# Shaping a Nanobody Interface Against a Bacteroidota Host Attachment Protein

A protein surface that mixes oily and charged side chains poses a chemical problem: a binder must cover the nonpolar patches without stranding their polar neighbours away from water. The site considered here, on a host attachment protein from Bacteroidota, presents such a mixture across helices, strands and loops.

The target sequence is: MKTTKKLGIWMDHSMAHLMEFTSKHFEIETIESKLNNQEKNTNSAKSENSNFSKEKKQLFDYYKKIGEAIKNYKRVILFGPTDAKIELFNFLSEDTRFLKIKFEIKDTDKMTENQQHSFVKEYFSRA

The binder is a nanobody (VHH) with this starting sequence: DVQLVESGGGLVQPGGSLRLSCAASGFTFNDYNMGWFRQAPGKEREFIGSIISGTDNTMYAVSEKGRFTISRDNSKNTLYLQMNSLRPEDTAVYYCAALRWRGRGYTIYWGQGTLVTVSS

Modelled complex:
Amino acid sequence: MKTTKKLGIWMDHSMAHLMEFTSKHFEIETIESKLNNQEKNTNSAKSENSNFSKEKKQLFDYYKKIGEAIKNYKRVILFGPTDAKIELFNFLSEDTRFLKIKFEIKDTDKMTENQQHSFVKEYFSRA
Amino acid sequence: DVQLVESGGGLVQPGGSLRLSCAASGFTFNDYNMGWFRQAPGKEREFIGSIISGTDNTMYAVSEKGRFTISRDNSKNTLYLQMNSLRPEDTAVYYCAALRWRGRGYTIYWGQGTLVTVSS
Repeated sequence: MKTTKKLGIWMDHSMAHLMEFTSKHFEIETIESKLNNQEKNTNSAKSENSNFSKEKKQLFDYYKKIGEAIKNYKRVILFGPTDAKIELFNFLSEDTRFLKIKFEIKDTDKMTENQQHSFVKEYFSRA
Repeated sequence: DVQLVESGGGLVQPGGSLRLSCAASGFTFNDYNMGWFRQAPGKEREFIGSIISGTDNTMYAVSEKGRFTISRDNSKNTLYLQMNSLRPEDTAVYYCAALRWRGRGYTIYWGQGTLVTVSS
């Protein structure tokens, strides 16, 4: 019997932890947003069109990279403290390759890595 | 101008059902993902689920598994939320949203909300 391809993603606008759930262990990948390099683009309101475009390009590349990493999974649980997970879902919904993936979302607070792993284990063990 | 107007909220007993409607205008309805959110007193707004533009495919938050159904009628530019097996914890203001990722970023348009109270 083939195992169902199941993935948990804890994410915010800075990084995504992709945690593949198998019967006995996790395989983990981290994808980082280049927005970490944009911290000095504060609330100066000077976020001119070029800077705004760079930030949106960086989010686009971040979500695209996540999409390519998850395109062969069957079930994906997105969780985390910000709207990044909802943005990712809407980004992926523009591409028919991802419409066959069963996505679910859980709003959560910030989590340690151990809390993230426990969440994913519990989530998929109940199903 | 974009307008989203929710209706159908009210008082319902635990175990009961409600159907919320969201009438949309001011944009091409089928070009946006449409979604439902709710905000309980003293809590942050939480995602319930959405329906994908150009399709009938839906995605739901874990907490709503099996109790809520999202649908839409493109001929009426109306989004629906069917809520079954309601519990006191479902008491909240329910918001309709139009959601779209465009190359420059993520856009959400919000409705005004409709109150759902689940109490005996």

All structures and binding outcomes here come from computed models of the complex, not from measurement. Each candidate carries one mutation and is compared with the working design, the best variant so far. Residues are numbered sequentially along each chain, not by an antibody scheme.

## The binding loops and the target's helical face

The first candidate carries Y106V in CDR3, the third binding loop, and has lower predicted affinity than the starting design. The binder's Tyr106 lies against the target's helical Glu87 and Asn90 and hydrogen bonds to the latter. With valine, the model finds no reliable arrangement of the complex. A short, branched side chain probably cannot replace the ring's reach and polar tip.

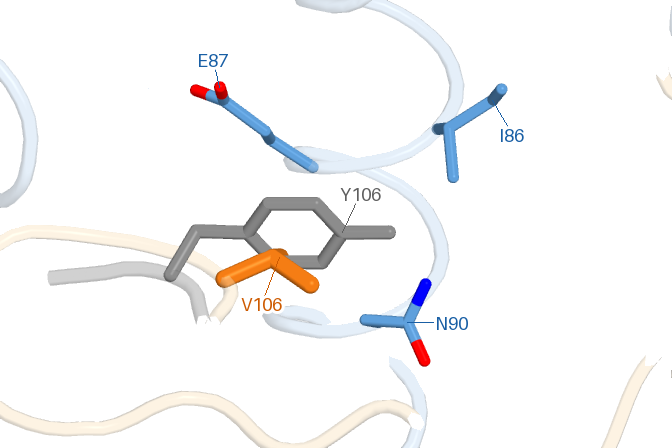
Y106V is shown with the old side chain in gray, the new one in orange, and target Ile86, Glu87 and Asn90 in blue. Throughout, dashed lines are the polar contacts of just the one model drawn; the text counts only contacts that most of the models share.

With W101D, also in CDR3, the modelled grip on the target loosens. The binder's Trp101 rests among the target's Phe60, Tyr63 and Phe91, an aromatic cluster presented by helices. The aspartate variant cannot be placed with confidence, plausibly because a small, charged group covers little of this cluster and is costly to remove from water.

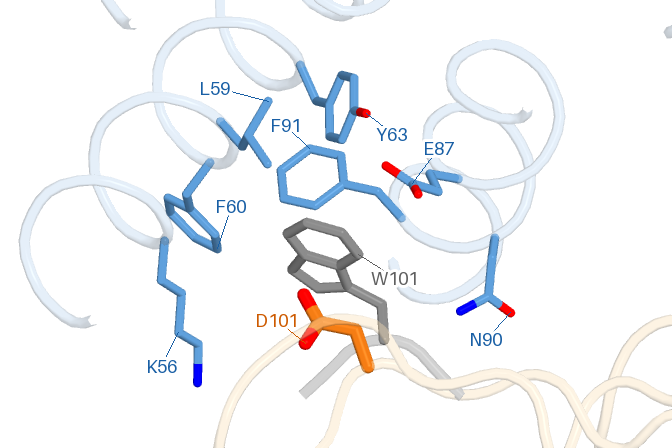
W101D is shown with target Lys56, Leu59, Phe60, Tyr63, Glu87, Asn90 and Phe91.

Under the neighbouring mutation R100N, interaction with the target is predicted to be disfavoured. The binder's Arg100 only grazes the target's Glu94, yet the asparagine variant has no dependable binding geometry. So light a contact does not explain the result, although losing a positive charge near a glutamate may contribute.

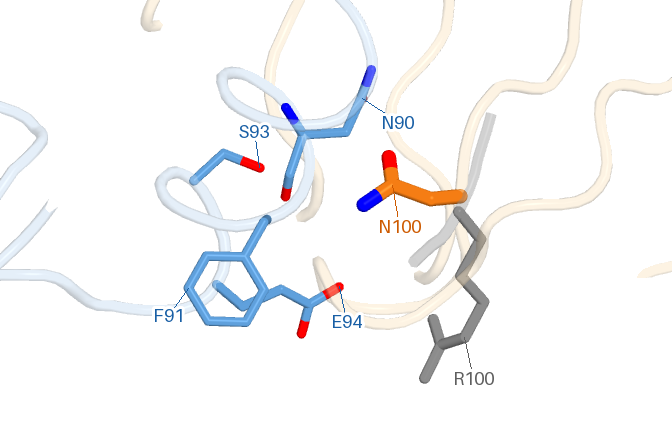
R100N is overlaid on the earlier design's pose, beside target Asn90, Phe91, Ser93 and Glu94.

In a word, the prediction for N33H in CDR1 is worse. The binder's Asn33 sits against the target's Asn90 and hydrogen bonds to both it and Ser93. Histidine leaves the placement of the nanobody uncertain. Its ring can also form hydrogen bonds, but probably lacks the size and geometry that suit the compact amide to these partners.

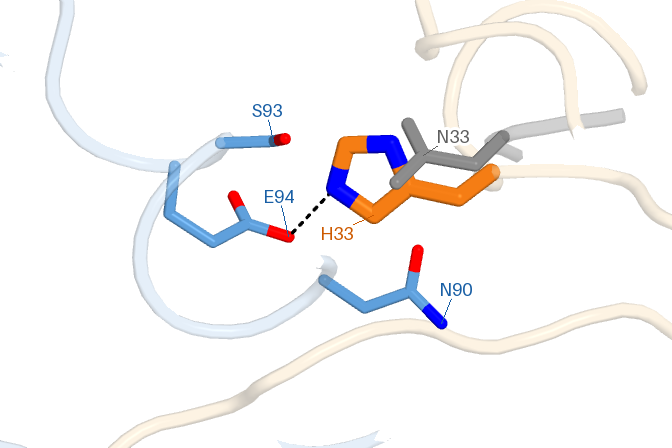
N33H appears beside target Asn90, Ser93 and Glu94.

Relative to the working design, N33Y lowers predicted affinity sharply. No trustworthy complex emerges to show what replaces the asparagine's hydrogen bonds to target Asn90 and Ser93. Tyrosine is larger than histidine and fares worse, which suggests that there is little spare room against this helix.

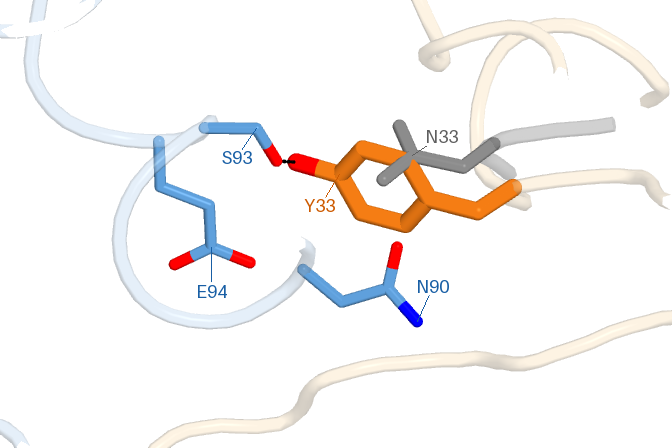
N33Y appears beside target Asn90, Ser93 and Glu94.

The computed grip of the R100Y candidate weakens. In place of a complex in which binder Arg100 brushes target Glu94, the model offers only an uncertain arrangement. Since neither a small amide nor a large ring substitutes for arginine, its charge or its influence on loop shape may be what matters.

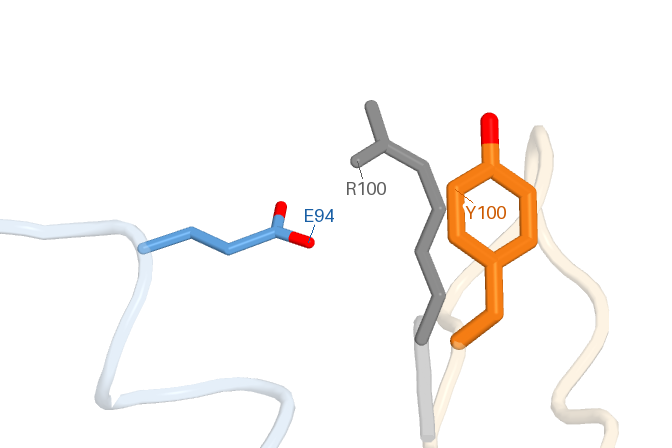
R100Y is drawn with target Glu94.

With I52D in CDR2, binding is expected to be strongly disfavoured. The binder's Ile52 covers a largely nonpolar patch formed by the target's Phe89, Ser93 and Leu99, whereas the aspartate variant does not dock convincingly. The likely cost is twofold: hydrophobic packing is removed, and a carboxylate meets a patch with no countercharge.

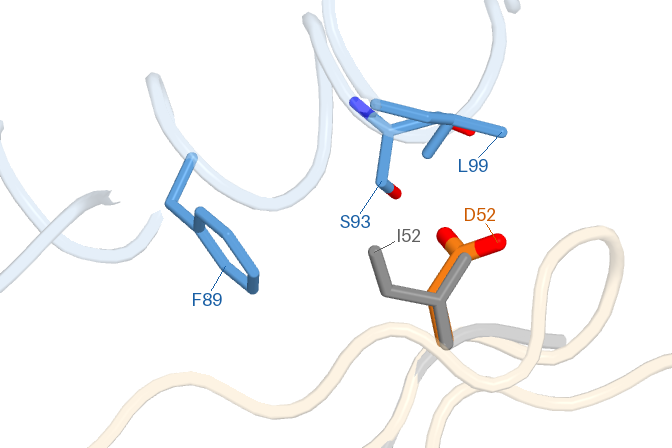
I52D is superimposed on the earlier design's pose, with target Phe89, Ser93 and Leu99.

The predicted verdict on S53R, next along CDR2, is better. The binder's Ser53 has no lasting contact with the target, but arginine reaches the target's Glu94 and forms a salt bridge. Elsewhere, binder Arg100 now bridges to the same glutamate, and binder Arg104 settles against target Lys57. Charge complementarity around Glu94 is a reasonable explanation, and S53R enters the working design.

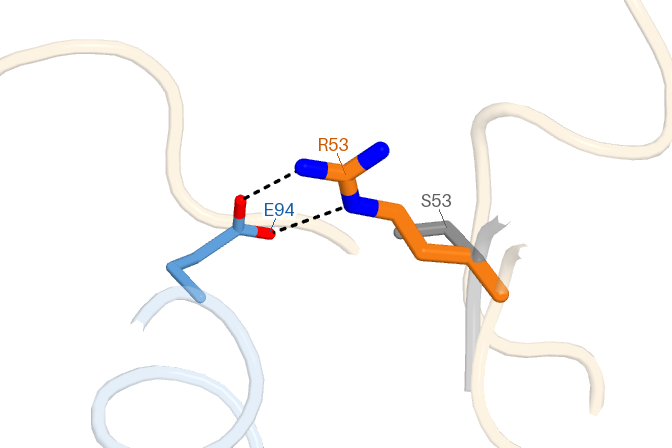
S53R is drawn with target Glu94.

## CDR3 and its surroundings

Against this new baseline, W101V greatly reduces predicted affinity. In the working design, Trp101 contacts the target's Phe60, Tyr63, Asn90 and Phe91 and donates a hydrogen bond to the backbone of target Glu87. Valine yields no well-defined complex. Hydrophobic character alone appears insufficient, as valine has neither the broad face of the indole nor its NH group.

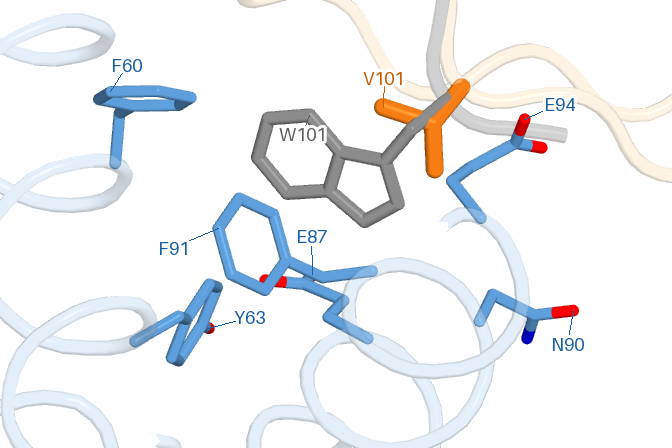
W101V is shown among target Phe60, Tyr63, Glu87, Asn90, Phe91 and Glu94.

The modelled grip of the G105A candidate neither tightens nor loosens. Glycine at binder position 105 only skims the target's Lys56, and alanine does the same. The added methyl group seems to be tolerated without reaching anything useful, so the working design keeps glycine.

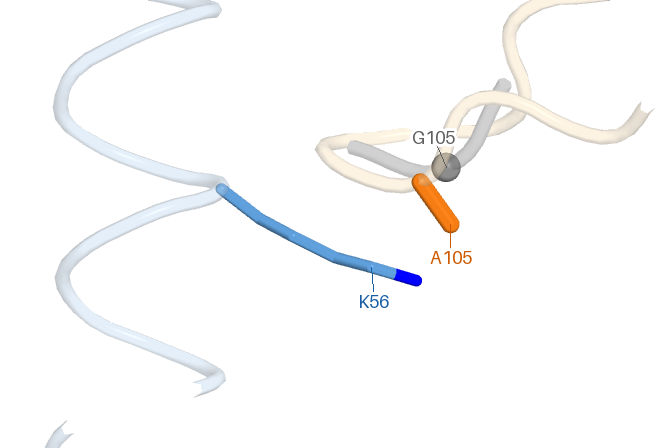
G105A appears next to target Lys56.

Under W101K, the predicted interaction is heavily disfavoured. The tryptophan's fit against target Phe60, Tyr63 and Phe91 gives way to a complex that cannot be reliably modelled. Lysine is long and can donate hydrogen bonds, but it is also flexible and charged. Together, the aspartate, valine and lysine variants suggest that this site favours a large, flat ring.

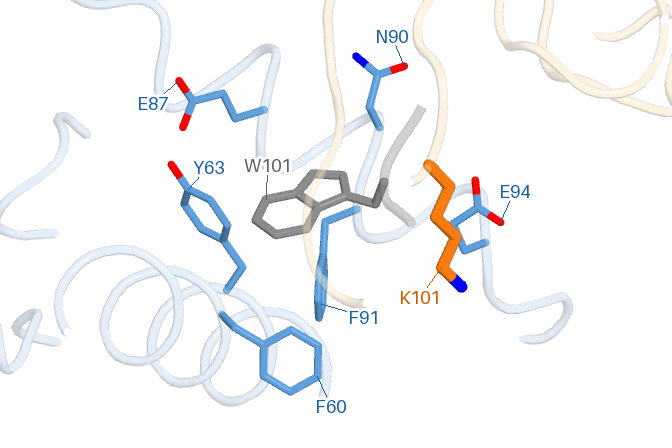
W101K is laid over the earlier design's pose, with target Phe60, Tyr63, Glu87, Asn90, Phe91 and Glu94.

Summed up in a word, the computed outcome of I108E is better. The binder's Ile108 makes no consistent target contact, while the glutamate lies near the target's Glu87, a pairing of like charges that cannot itself explain a gain. Binder Leu99 now meets target Asn90 and binder Arg100 leans on target Glu94, although binder Arg104 leaves target Lys57. The benefit may be indirect, arising from how the loop sits. I108E is carried forward with S53R.

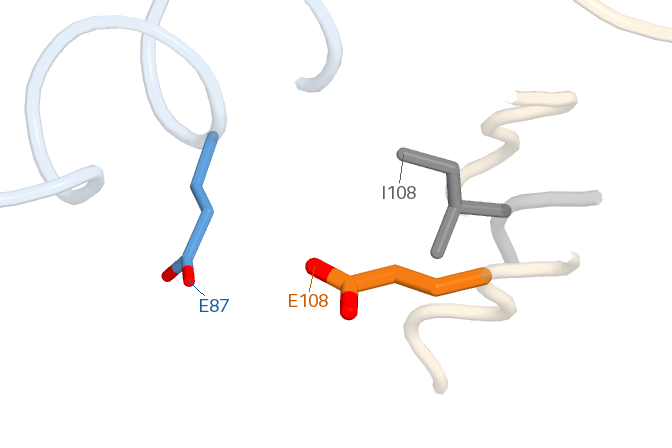
I108E is drawn with target Glu87.

## CDR3 and the target segment from Lys46 to Phe60

Compared with that working design, G105I raises predicted affinity substantially. The binder's Gly105 has no stable target contact at this stage, whereas isoleucine lies against Lys54 and Glu55 on a target strand. Although these residues end in charges, their hydrocarbon stems offer nonpolar surface, which the alanine tried earlier was probably too short to use. Branching at the beta carbon also inclines isoleucine toward an extended backbone.

The effect spreads to the nanobody framework, where Arg45 gains hydrogen bonds with the target's loop residues Lys46, Ser47 and Asn49. G105I joins the working design.

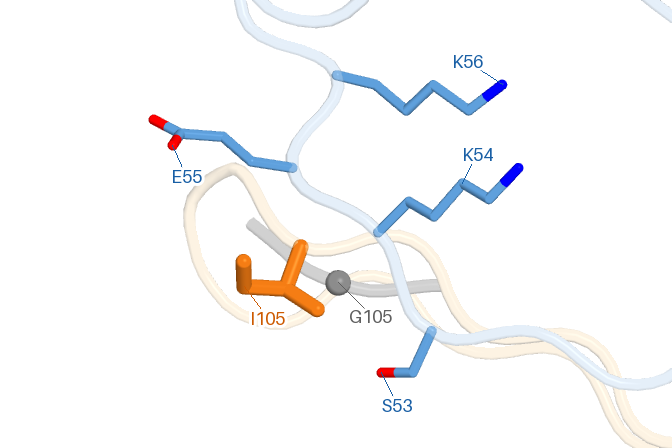
G105I is shown along target Ser53, Lys54, Glu55 and Lys56.

With I105E, the modelled grip loosens markedly. The binder's isoleucine rested on target Lys54 and Glu55, but glutamate holds no steady contact, despite the chance of pairing with the lysine. Binder Arg45 also loses its hydrogen bonds to the target loop. Glutamate has ample length, so the position appears to need nonpolar bulk, branching or both.

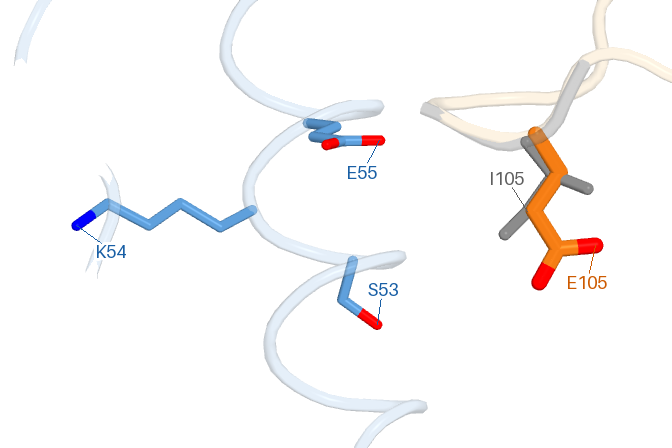
I105E is shown along target Ser53, Lys54 and Glu55.

Under E108I, which restores the starting residue, binding is predicted to be disfavoured. The binder's Glu108 by now lies against target Phe52 and shares a backbone hydrogen bond with it. Isoleucine keeps both interactions and removes the like-charge pairing with target Glu87, so the local contacts do not account for the decline.

Farther away, binder Tyr106 gains contact with target Lys56, but binder Arg45 loses its bond to the backbone of target Ser47, and binder Leu99 parts from target Asn90. That last contact comes and goes with the glutamate, again suggesting an effect on loop position. Glu108 stays.

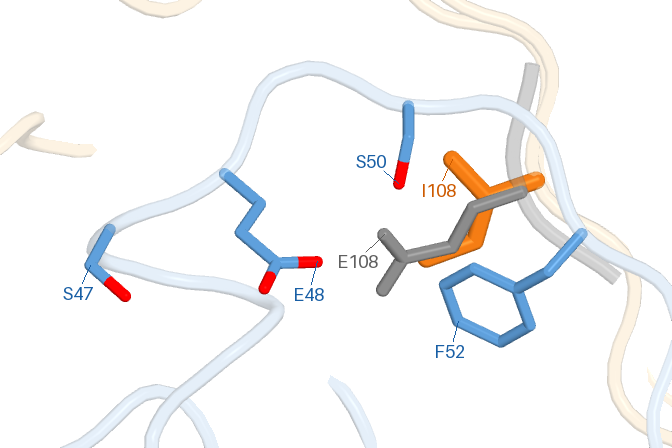
E108I appears with target Ser47, Glu48, Ser50 and Phe52.

In brief, the prediction for Y106R is far worse. In the working design, Tyr106 touches the target's Phe52 and Glu87 and pairs backbone to backbone with target Lys54. Arginine stays against Glu87 and adds a salt bridge to it, but gives up the other interactions, and binder Arg45 loses its hydrogen bonds to the target loop. The new charge pair apparently cannot repay the loss of aromatic packing and backbone pairing.

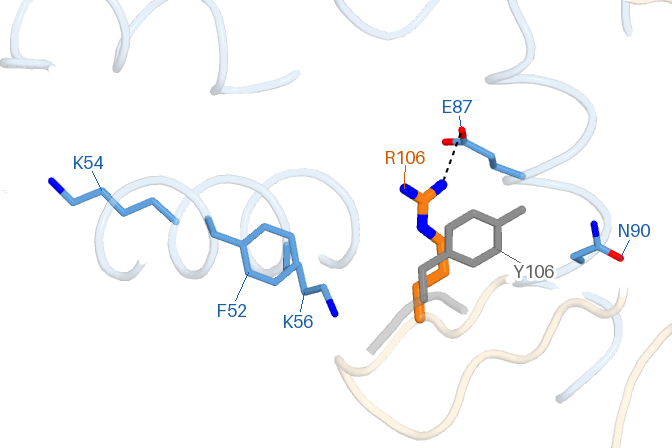
Y106R is drawn with target Phe52, Lys54, Lys56, Glu87 and Asn90.

Taking the working design as the baseline, R104Y lowers computed affinity steeply. Both arginine and tyrosine at this binder position lie against the target's Lys57 and Phe60, but only arginine makes a main-chain hydrogen bond with target Lys56. Binder Ile105 gains contact with target Lys56, and binder Tyr106 with target Asn90, while the bonds from binder Arg45 to the target loop disappear. The ring may shift CDR3 out of alignment, at a cost that extra packing does not cover.

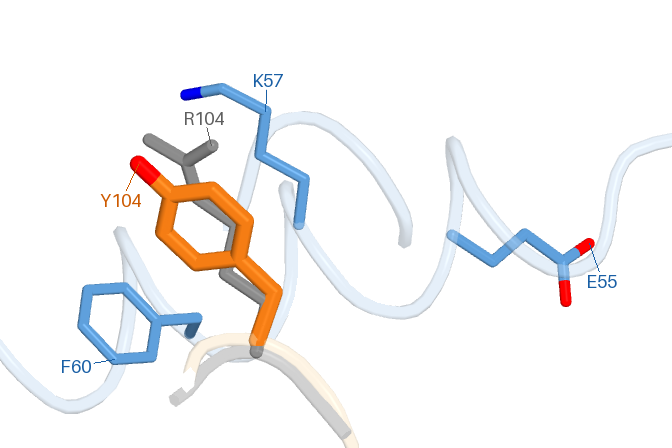
R104Y appears beside target Glu55, Lys57 and Phe60.

The predicted grip of the G103I candidate slackens. The binder's Gly103 makes only glancing contact with target Phe60, and isoleucine adds nothing there, while binder Arg45 loses its hydrogen bonds to target Lys46 and Ser47. Glycine permits backbone angles that isoleucine resists, so the loop may need that freedom to turn.

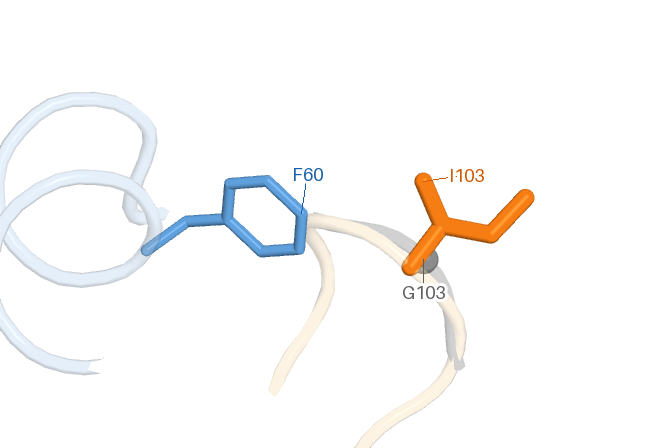
G103I is drawn with target Phe60.

## The interface as a whole

The highest-ranked design combines S53R, G105I and I108E. It is predicted to bind far better than the starting design, and its interface is modelled with confidence.

Its sequence is: DVQLVESGGGLVQPGGSLRLSCAASGFTFNDYNMGWFRQAPGKEREFIGSIIRGTDNTMYAVSEKGRFTISRDNSKNTLYLQMNSLRPEDTAVYYCAALRWRGRIYTEYWGQGTLVTVSS

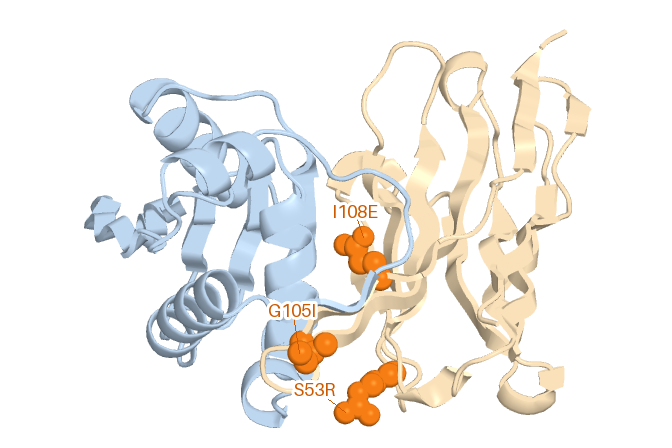
The whole final complex is shown with the target in pale blue, the binder in pale orange, and the side chains that differ from the start as orange spheres.

On the target's helical face, the predictions favour tryptophan at binder position 101 for the aromatic cluster, a compact asparagine at 33 for target Asn90 and Ser93, and a nonpolar isoleucine at 52 for target Phe89. Arginines at binder positions 53 and 100 suit the surroundings of target Glu94. The binder's Phe37, Phe47, Met59 and Val62 add further packing, although no candidate tests them.

Along the target strand, the models favour a CDR3 whose Arg104, Tyr106 and Glu108 pair through their backbones with target Lys56, Lys54 and Phe52, respectively. In the binder, this arrangement does best with a branched, nonpolar residue at 105, an aromatic ring at 106 and glycine at 103, and it is accompanied by hydrogen bonds from Arg45 to the adjoining target loop. Glutamate is preferred to isoleucine at binder position 108, probably for indirect reasons.

The predictions argue against small or charged replacements for binder Trp101, acidic residues at 52 or 105, rings at 33, 100 or 104, and branched bulk at 103. They also disfavour gaining a salt bridge or extra packing at the expense of the backbone pairing between CDR3 and the target.